Target, an anti-sigma factor from Actinospica (possibly a single domain of it): MAELTVLADKDYLPLARISAMQVAALLQLPLPQVADLRLAVDEACTTFLVAAPGRSVEPAAVSGGRLYLCYDRYPDHLLVTVRGAAPAMWPAQDELGWEMLQAVAASVGTEVADGIGTLTFIEPLEP

Starting binder, a nanobody (VHH): DVQLVESGGGLVQPGGSLRLSCAASESISGIRILAWYRQGPGEQRELVAVIRSDGHPGYADSVKGRFTISRDNAKNMVYLLMSNLRPEDTAVYYCNRHDFGPWGQGTQVTVSS

A model of the two together, with the target as the first chain:
């Protein structure tokens, strides 16, 4: 299990990407799955940073808020949770990144409660 | 690891069409997503189109309605049919399954008027 908090800002996304690669290394995932996890985490975090068209003066990436990432290992999967302030129209639909997230991750779920978005997904682990 | 080799680029006039090909060294039937990226002069590499293992495509707004991505799992090929090409589509095009290396040599598309 691992947790990290980064500023909800595009300049700090590389830290989230590195965390995904390090978790994948700790789990000894095959290289293709390392790439899938990195891509999934990157896209998941990005959904919190993209402003809806015509809705916001500033992109969510410039907010003073934080993104919280949590990695939970289970026998047959890794659960990843990303939480932060939900932008208007979160998660953005029809974006290319959303398509990539759904393709490389399983059980993608989203929830908004009191302006806080929670995005979860899993990566399967070999038994 | 799967190696991906791009081909089919060339010089075309605005409004023209090209079909790019991406040949895989191994079976692609189990690869969840394949993508075309491009990098224009002095620009960062950008995602252009994706295609899922079930054939569902996705496109960047800049190319929607003009480009078509497809995959042929039996031939281990990914294609990008580009129509109504514009000068801003000039770039080296890359096929990959993610946004970090290794990258192939790519294939140059030049749209000049």
């Amino acid at each position: 299990m691992a947790e990290l908090t980064v500023l909800a800002d595009k300049d700090y996304l590389p830290l989230a990407r590195i965390s995904a690669m390090q978790v994948a290394a700790l789990l000894q995932l095959p290289l293709p799955q390392v790439a899938d996890l990195r891509l999934a985490v990157d896209e998941a975090c990005t959904t919190f940073l993209v402003a809806a068209p015509g809705r916001s003066v500033e992109p969510a990436a410039v907010s003073g808020g934080r993104l919280y990432l949590c990695y939970d290992r289970y026998p047959d999967h890794l659960l990843v949770t990303v939480r932060g302030a939900a932008p208007a129209m979160w998660p953005a639909q029809d974006e290319l990144g959303w398509e990539m997230l759904q393709a490389v991750a399983a059980s993608v779920g989203t929830e908004v409660a009191d302006g806080i978005g929670t995005l979860t997904f899993i990566e399967p682990l070999e038994p | 690891d799967v190696q991906l080799v791009e081909s089919g680029g060339g010089l075309v006039q605005p409004g023209g069409s090209l079909r790019l090909s991406c040949a895989a060294s191994e079976s692609i039937s189990g690869i969840r997503i394949l993508a075309w990226y491009r990098q224009g002069p002095g620009e960062q590499r950008e995602l252009v189109a994706v295609i899922r293992s079930d054939g569902h495509p996705g496109y960047a707004d800049s190319v929607k309605g003009r480009f078509t991505i497809s995959r042929d799992n039996a031939k281990n090929m990914v294609y990008l049919l580009m129509s109504n090409l514009r000068p801003e589509d000039t770039a080296v095009y890359y096929c990959n399954r993610h946004d970090f290396g290794p990258w192939g040599q790519g294939t140059q598309v030049t749209v000049s008027s």

The site is mostly helical. One stretch of the target supplies L31, P32, A35, D36, R38 and L39, and another supplies L96, E99, M100, A103 and V104, next to a loop carrying D94. Residues are numbered sequentially along each chain, without an antibody scheme.

At the start, the binder's I33, L47 and V50 rest on the target's M100 and its neighbors. Binder R32, R52 and D99 form salt bridges with target E123, E99 and R38, respectively. Each round modifies the best design so far, the incumbent, and is compared with it. All structures and binding outcomes here are computed, and none has been tested by experiment.

## Round 1: V50I, R52S

The CDR2 replacements V50I and R52S together rank worse. In the incumbent, V50 lies against target L96 and M100, while R52 pairs with target E99 and touches A103. Serine cannot keep that charge pair, and isoleucine adds bulk. Either could matter, and the variant has no reliable pose to tell them apart.

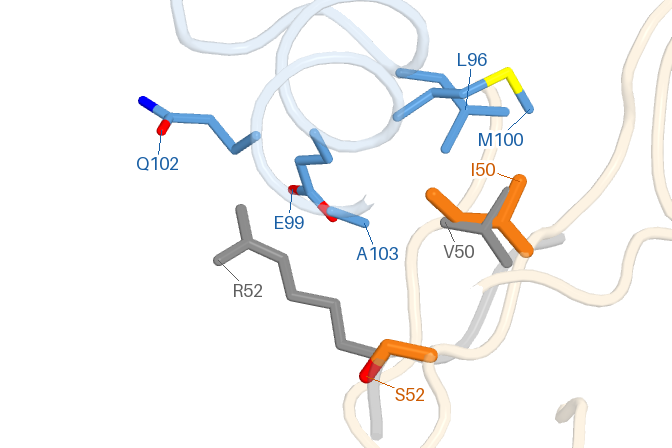
V50I and R52S near target L96, E99, M100 and A103, with old side chains gray, new ones orange and target residues blue. Here and below, any dashes link polar atoms that lie close in one sampled model; a bond that most other predictions lack is treated as absent in the text.

## Round 2: R52N

With R52N alone, predicted affinity decreases sharply. Asparagine is shorter than arginine and neutral, so losing the salt bridge to target E99 is a likely cause, though the variant cannot be placed with confidence.

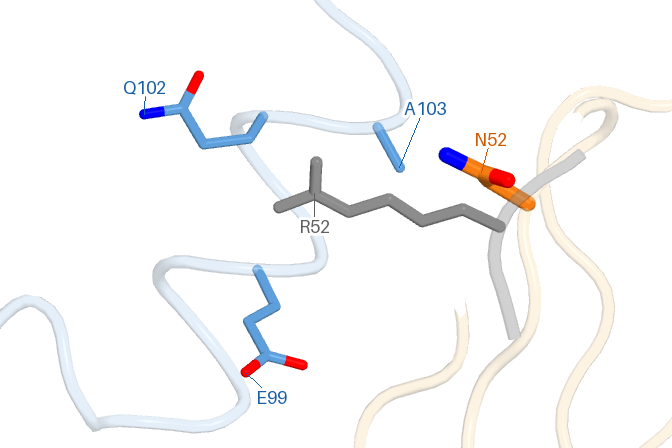
R52N beside target E99, Q102 and A103.

## Round 3: R32Y

R32Y, in CDR1, is strongly disfavored by the calculation. The arginine lies along target A103 and V104, hydrogen bonds to the V104 backbone and pairs with E123. No dependable pose emerges for tyrosine, whose rigid, neutral ring is probably a poor substitute for a flexible cation here.

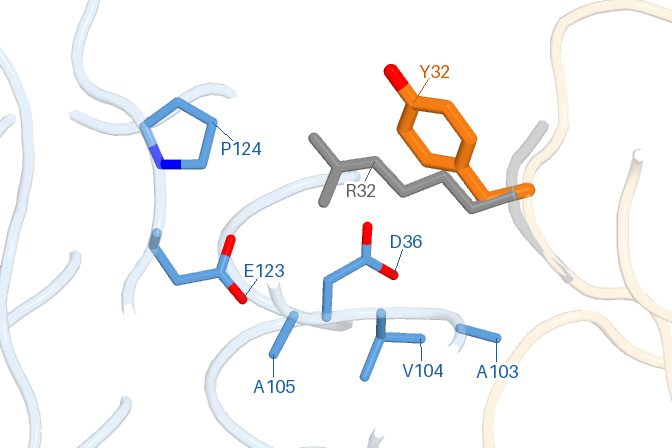
R32Y with target D36, A103, V104 and E123.

## Round 4: G58L

G58L, in CDR2, is predicted to bind worse. The glycine only grazes target L96, and the leucine variant's position is uncertain. A purely hydrophobic side chain may be ill suited to a spot that also borders the target's acidic E99. The starting design remains the incumbent.

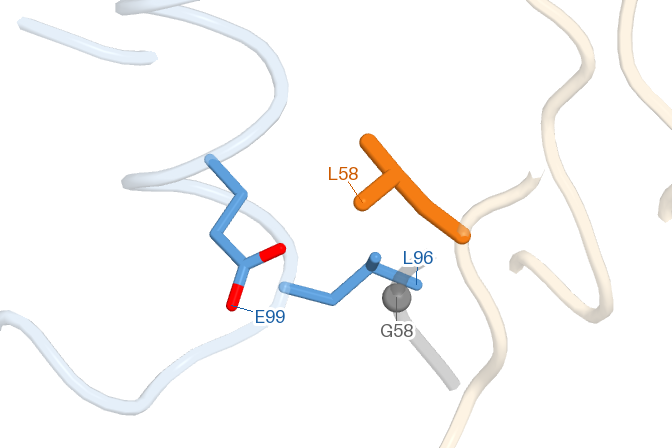
G58L next to target L96 and E99.

## Round 5: I33L, G58R, H98Y

Predicted binding is improved by I33L, G58R and H98Y together, and all three are carried forward. In CDR1, L33 keeps the isoleucine's contacts with target M100, A103 and V104. R58 reaches well beyond the glycine, hydrogen bonding to the target's D94 backbone, lying against L96 and pairing with E99. In CDR3, where histidine just brushed target A35, Y98 covers L39, L96 and M100.

The pose shifts. Binder D99 gains a backbone hydrogen bond to target R38, binder L47 and V50 ease off target M100, and binder R52 gives up its salt bridge to target E99. The new contacts at 58 and 98 plausibly outweigh these losses, but this round cannot divide the credit.

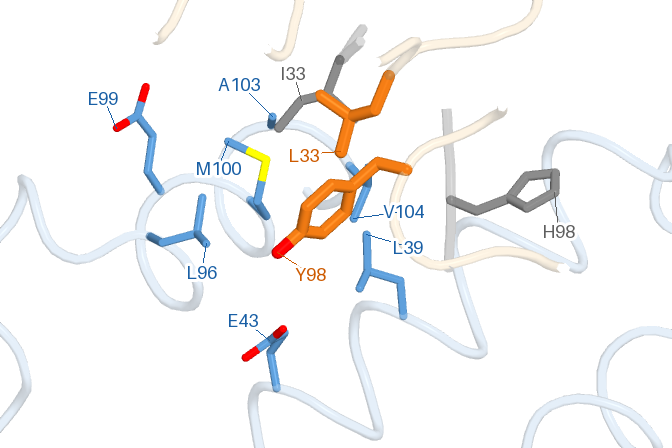
I33L and H98Y among target L39, L96, M100, A103 and V104.

## Round 6: L33W, Y98E

The pair L33W and Y98E ranks far worse, and the binder adopts a different pose. W33 leaves the leucine's target partners A103 and V104 to occupy the L39, L96 and M100 patch that Y98 covered, with a hydrogen bond to target E43. E98 makes only a backbone-to-backbone hydrogen bond with target L96. A charged side chain probably suits that nonpolar patch poorly, though the bulky tryptophan may contribute too.

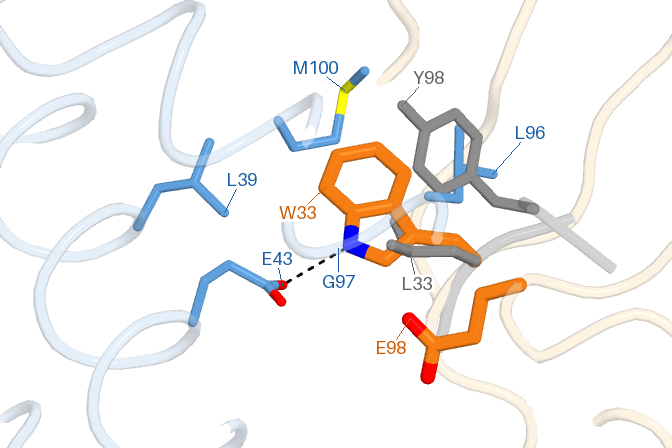
L33W and Y98E near target L39, E43, L96 and M100, with the old binder laid onto the new pose.

## Round 7: V50A, Y98F

Combining V50A with Y98F greatly reduces predicted binding and leaves the pose unresolved. V50 is only in glancing contact with target M100, and phenylalanine retains the ring that Y98 sets against target L39, L96 and M100. The contacts do not explain so large a drop.

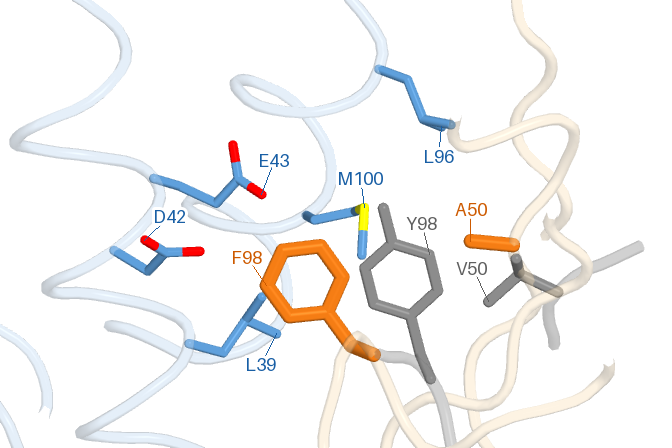
Y98F and V50A with target L39, E43, L96 and M100.

## Round 8: R32K, L33F, Y98S

R32K, L33F and Y98S together are predicted to bind much worse, with no trustworthy pose. Lysine preserves the charge that R32 now presents to target D36 and E123. Phenylalanine enlarges the residue against target M100, A103 and V104, and serine removes the ring from target L39, L96 and M100. Disrupted hydrophobic packing is a reasonable guess, but the effects cannot be separated.

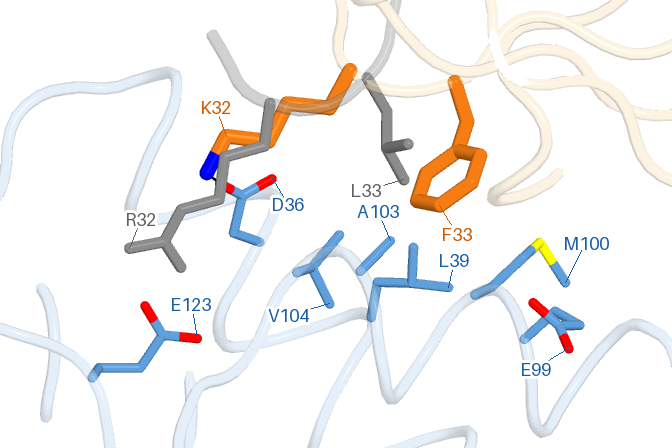
L33F and R32K beside target D36, M100, V104 and E123.

## Round 9: R97M

R97M, in CDR3, is favored by the calculation and joins the incumbent. The arginine skims target L31, P32 and A35, and the methionine skims only L31, so the gain seems indirect. Binder I31 now meets target P32, V50 returns to target M100, and F100 adds target L31. Meanwhile binder L33 loses target A103, Y98 loses target L96, and D99 loses its salt bridge to target R38. Removing a charge beside nonpolar residues may let the neighboring side chains settle more closely.

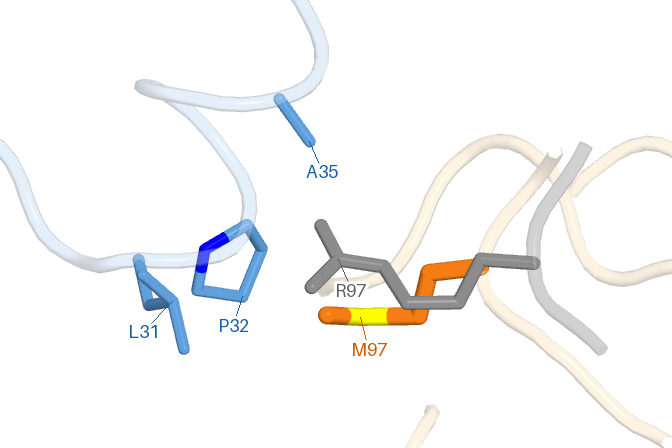
R97M near target L31, P32 and A35.

## Round 10: R58I, F100Y

Predicted affinity falls steeply with R58I and F100Y. I58 touches target E99 and M100 but lacks the arginine's salt bridge and its hydrogen bond to the D94 backbone. In CDR3, F100 nestles among target M21, L31, V34, A35 and R38, whereas Y100 keeps only L31 and A35. The added hydroxyl may fit this largely nonpolar pocket badly, although either replacement could account for the result.

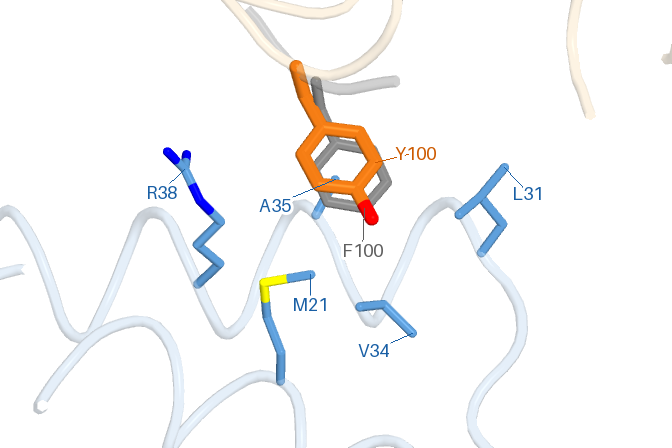
F100Y among target M21, L31, V34, A35 and R38.

## Round 11: R32Q, Y98N

The calculation strongly disfavors R32Q with Y98N and finds no convincing pose. Glutamine cannot form the salt bridges that R32 makes to target D36 and E123, and asparagine offers little of the surface that Y98 lays on target L39 and M100. Both losses may count.

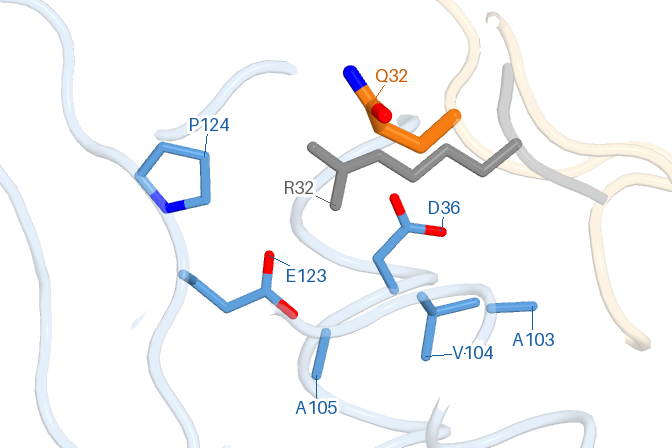
R32Q with target D36, V104 and E123.

## Round 12: R58G

Reverting one position with R58G ranks far worse. Glycine has no side chain to engage the target's D94 backbone, L96 or E99, and the binder is no longer placed reliably. As a lone replacement, it shows that the incumbent depends heavily on R58 in the calculation.

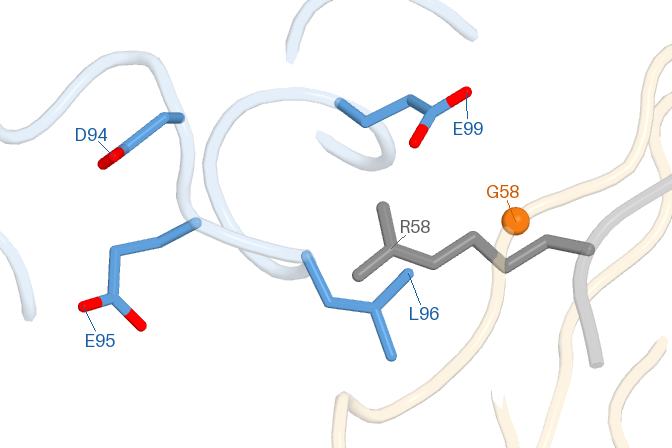
R58G next to target D94, E95, L96 and E99.

## Round 13: L33F, R58I

With L33F and R58I, predicted binding is greatly reduced and the pose is in doubt. Phenylalanine may crowd target M100 and V104, where the leucine sits. However, isoleucine removes the polar links from R58 to target D94 and E99, which round 12 suggests could be enough by itself.

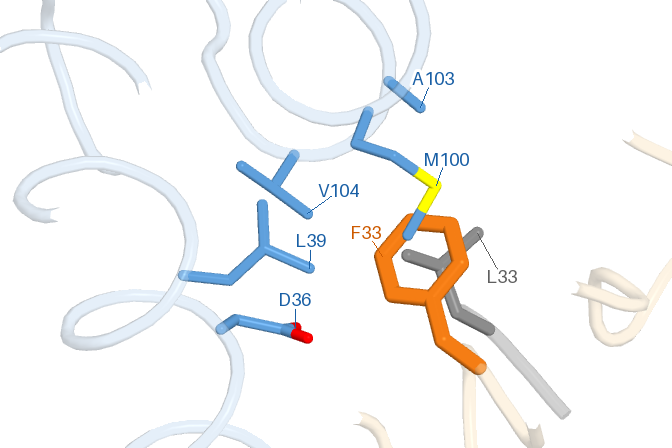
L33F beside target L39, M100, A103 and V104.

## Round 14: V50A, Y98D

V50A plus Y98D is predicted to bind far worse, without a credible pose. Alanine shortens a side chain that now rests on target M100, and aspartate puts a charge where the tyrosine covers target L39 and M100. Both probably weaken the hydrophobic center of the interface.

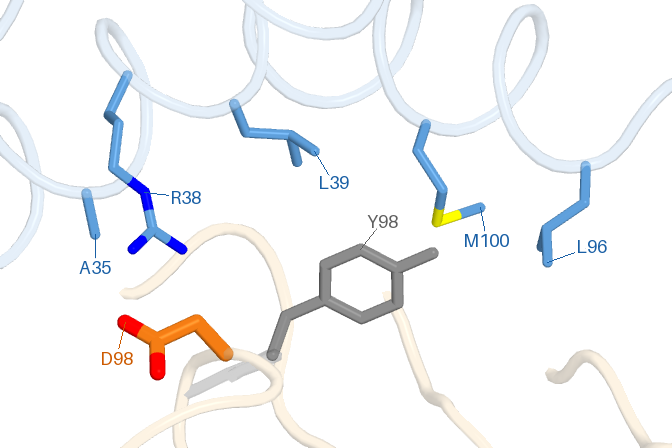
Y98D near target R38, L39, L96 and M100, with the variant laid onto the earlier design's pose.

## Round 15: R58F

R58F alone lowers predicted affinity substantially. The ring lies against target L96, E99 and M100, but cannot reproduce the arginine's salt bridge to E99 or hydrogen bond to D94. Elsewhere, binder R32 loses its bonds to the target's V104 backbone and E123, and binder D99 loses its backbone hydrogen bond to target R38. Nonpolar contact at 58 apparently cannot make up for the polar anchoring.

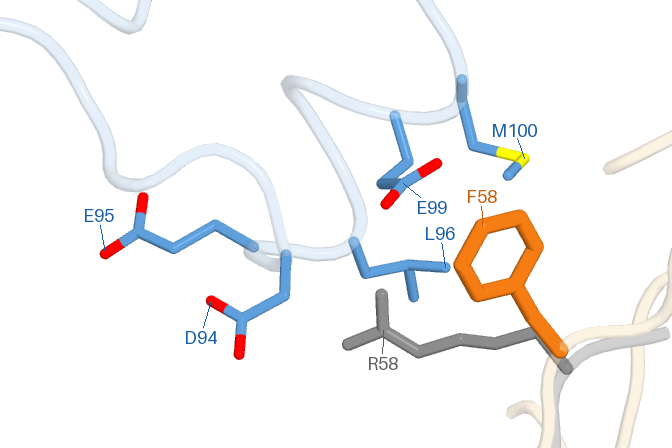
R58F with target D94, L96, E99 and M100.

## Round 16: R32K, R52K

R32K and R52K together rank better, and the incumbent takes both. K32 still lies against target D36 and V104 and pairs with D36, but drops the arginine's bonds to E123 and the V104 backbone. R52 rests only on target A103, whereas K52 also lies along E99 and forms a salt bridge with it. That restored pairing may drive the gain, though neither lysine is tested alone. The result also suggests that R32K was not the main problem in round 8.

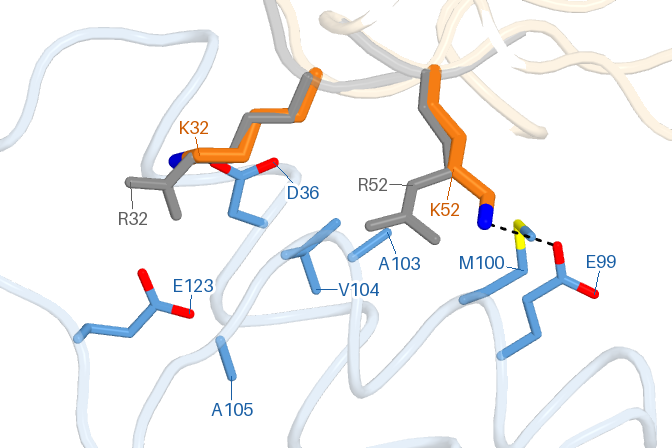
R32K and R52K among target D36, E99, A103, V104 and E123.

## Round 17: R58A, Y98H, F100R

R58A, Y98H and F100R are heavily disfavored as a set. A58 touches target L96 and E99 without the arginine's polar bonds, and H98 keeps target L39 but loses M100. R100 meets target P32 and A35, giving up the phenylalanine's contacts with L31, V34 and R38. The pose shifts: binder L47 and V50 gain target M100 and L96, respectively, while binder I31 and K32 lose packing. Weakening several anchors at once probably explains the drop.

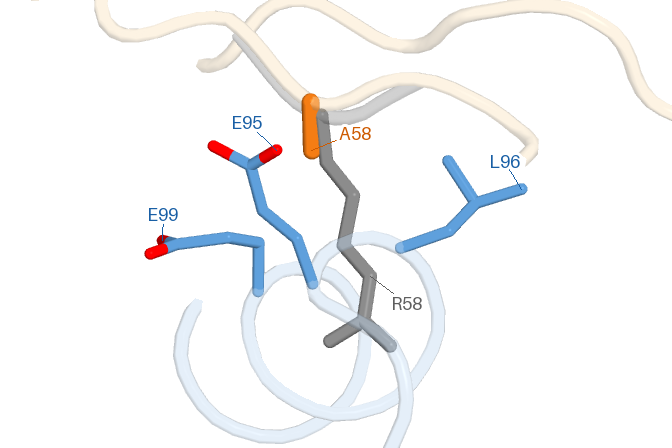
R58A near target E95, L96 and E99, with the old binder laid onto the new pose.

## Round 18: L33F, F100S

L33F with F100S ranks much worse and yields no well-defined pose. Serine is too small to fill the pocket that F100 occupies among target L31, V34, A35 and R38. The larger ring at 33 may also fit poorly against target M100 and V104, but its share is unknown.

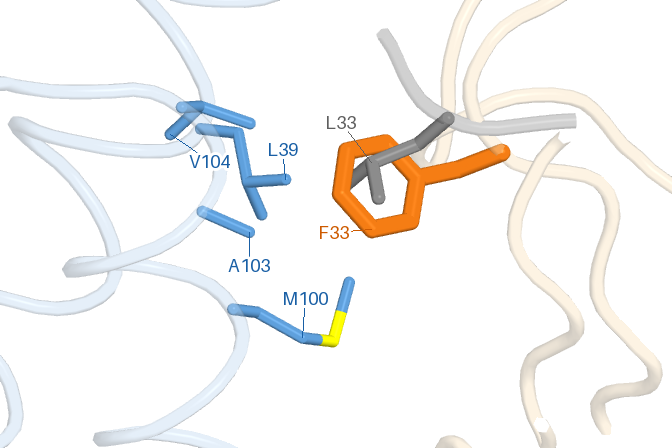
L33F with target L39, M100, A103 and V104.

## What the target wants

The best design overall comes from round 16 and carries R32K, I33L, R52K, G58R, R97M and H98Y. It is predicted to bind far better than the start, with a confidently modelled interface.

Final sequence: DVQLVESGGGLVQPGGSLRLSCAASESISGIKLLAWYRQGPGEQRELVAVIKSDGHPRYADSVKGRFTISRDNAKNMVYLLMSNLRPEDTAVYYCNMYDFGPWGQGTQVTVSS

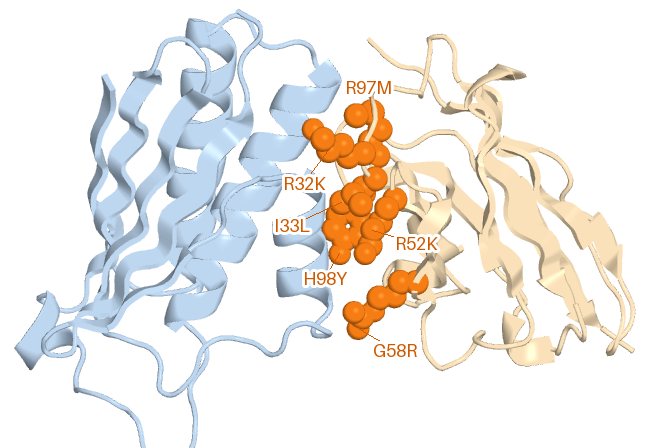
The whole final complex, with the target pale blue, the binder pale orange and side chains that differ from the start as orange spheres.

The predictions favor a hydrophobic center flanked by positive charges. The clearest preference is arginine at binder position 58, which reaches the target's D94 backbone and E99. Lysines at binder positions 32 and 52 pair with target D36 and E99, and every variant with a neutral residue at either position ranks worse.

In the center, the favored binder has L33 on target M100 and V104, V50 on M100, and Y98 on L39 and M100. Its F100 fills the pocket at target L31, V34, A35 and R38. These positions change only in combination, so their individual preferences are less certain. At binder position 97, beside target P32, methionine is favored over arginine.

The predictions argue against removing the positive charge at 32, 52 or 58. More tentatively, they disfavor aromatic bulk at 33, alanine at 50, small polar or acidic residues at 98, and replacing the phenylalanine at 100.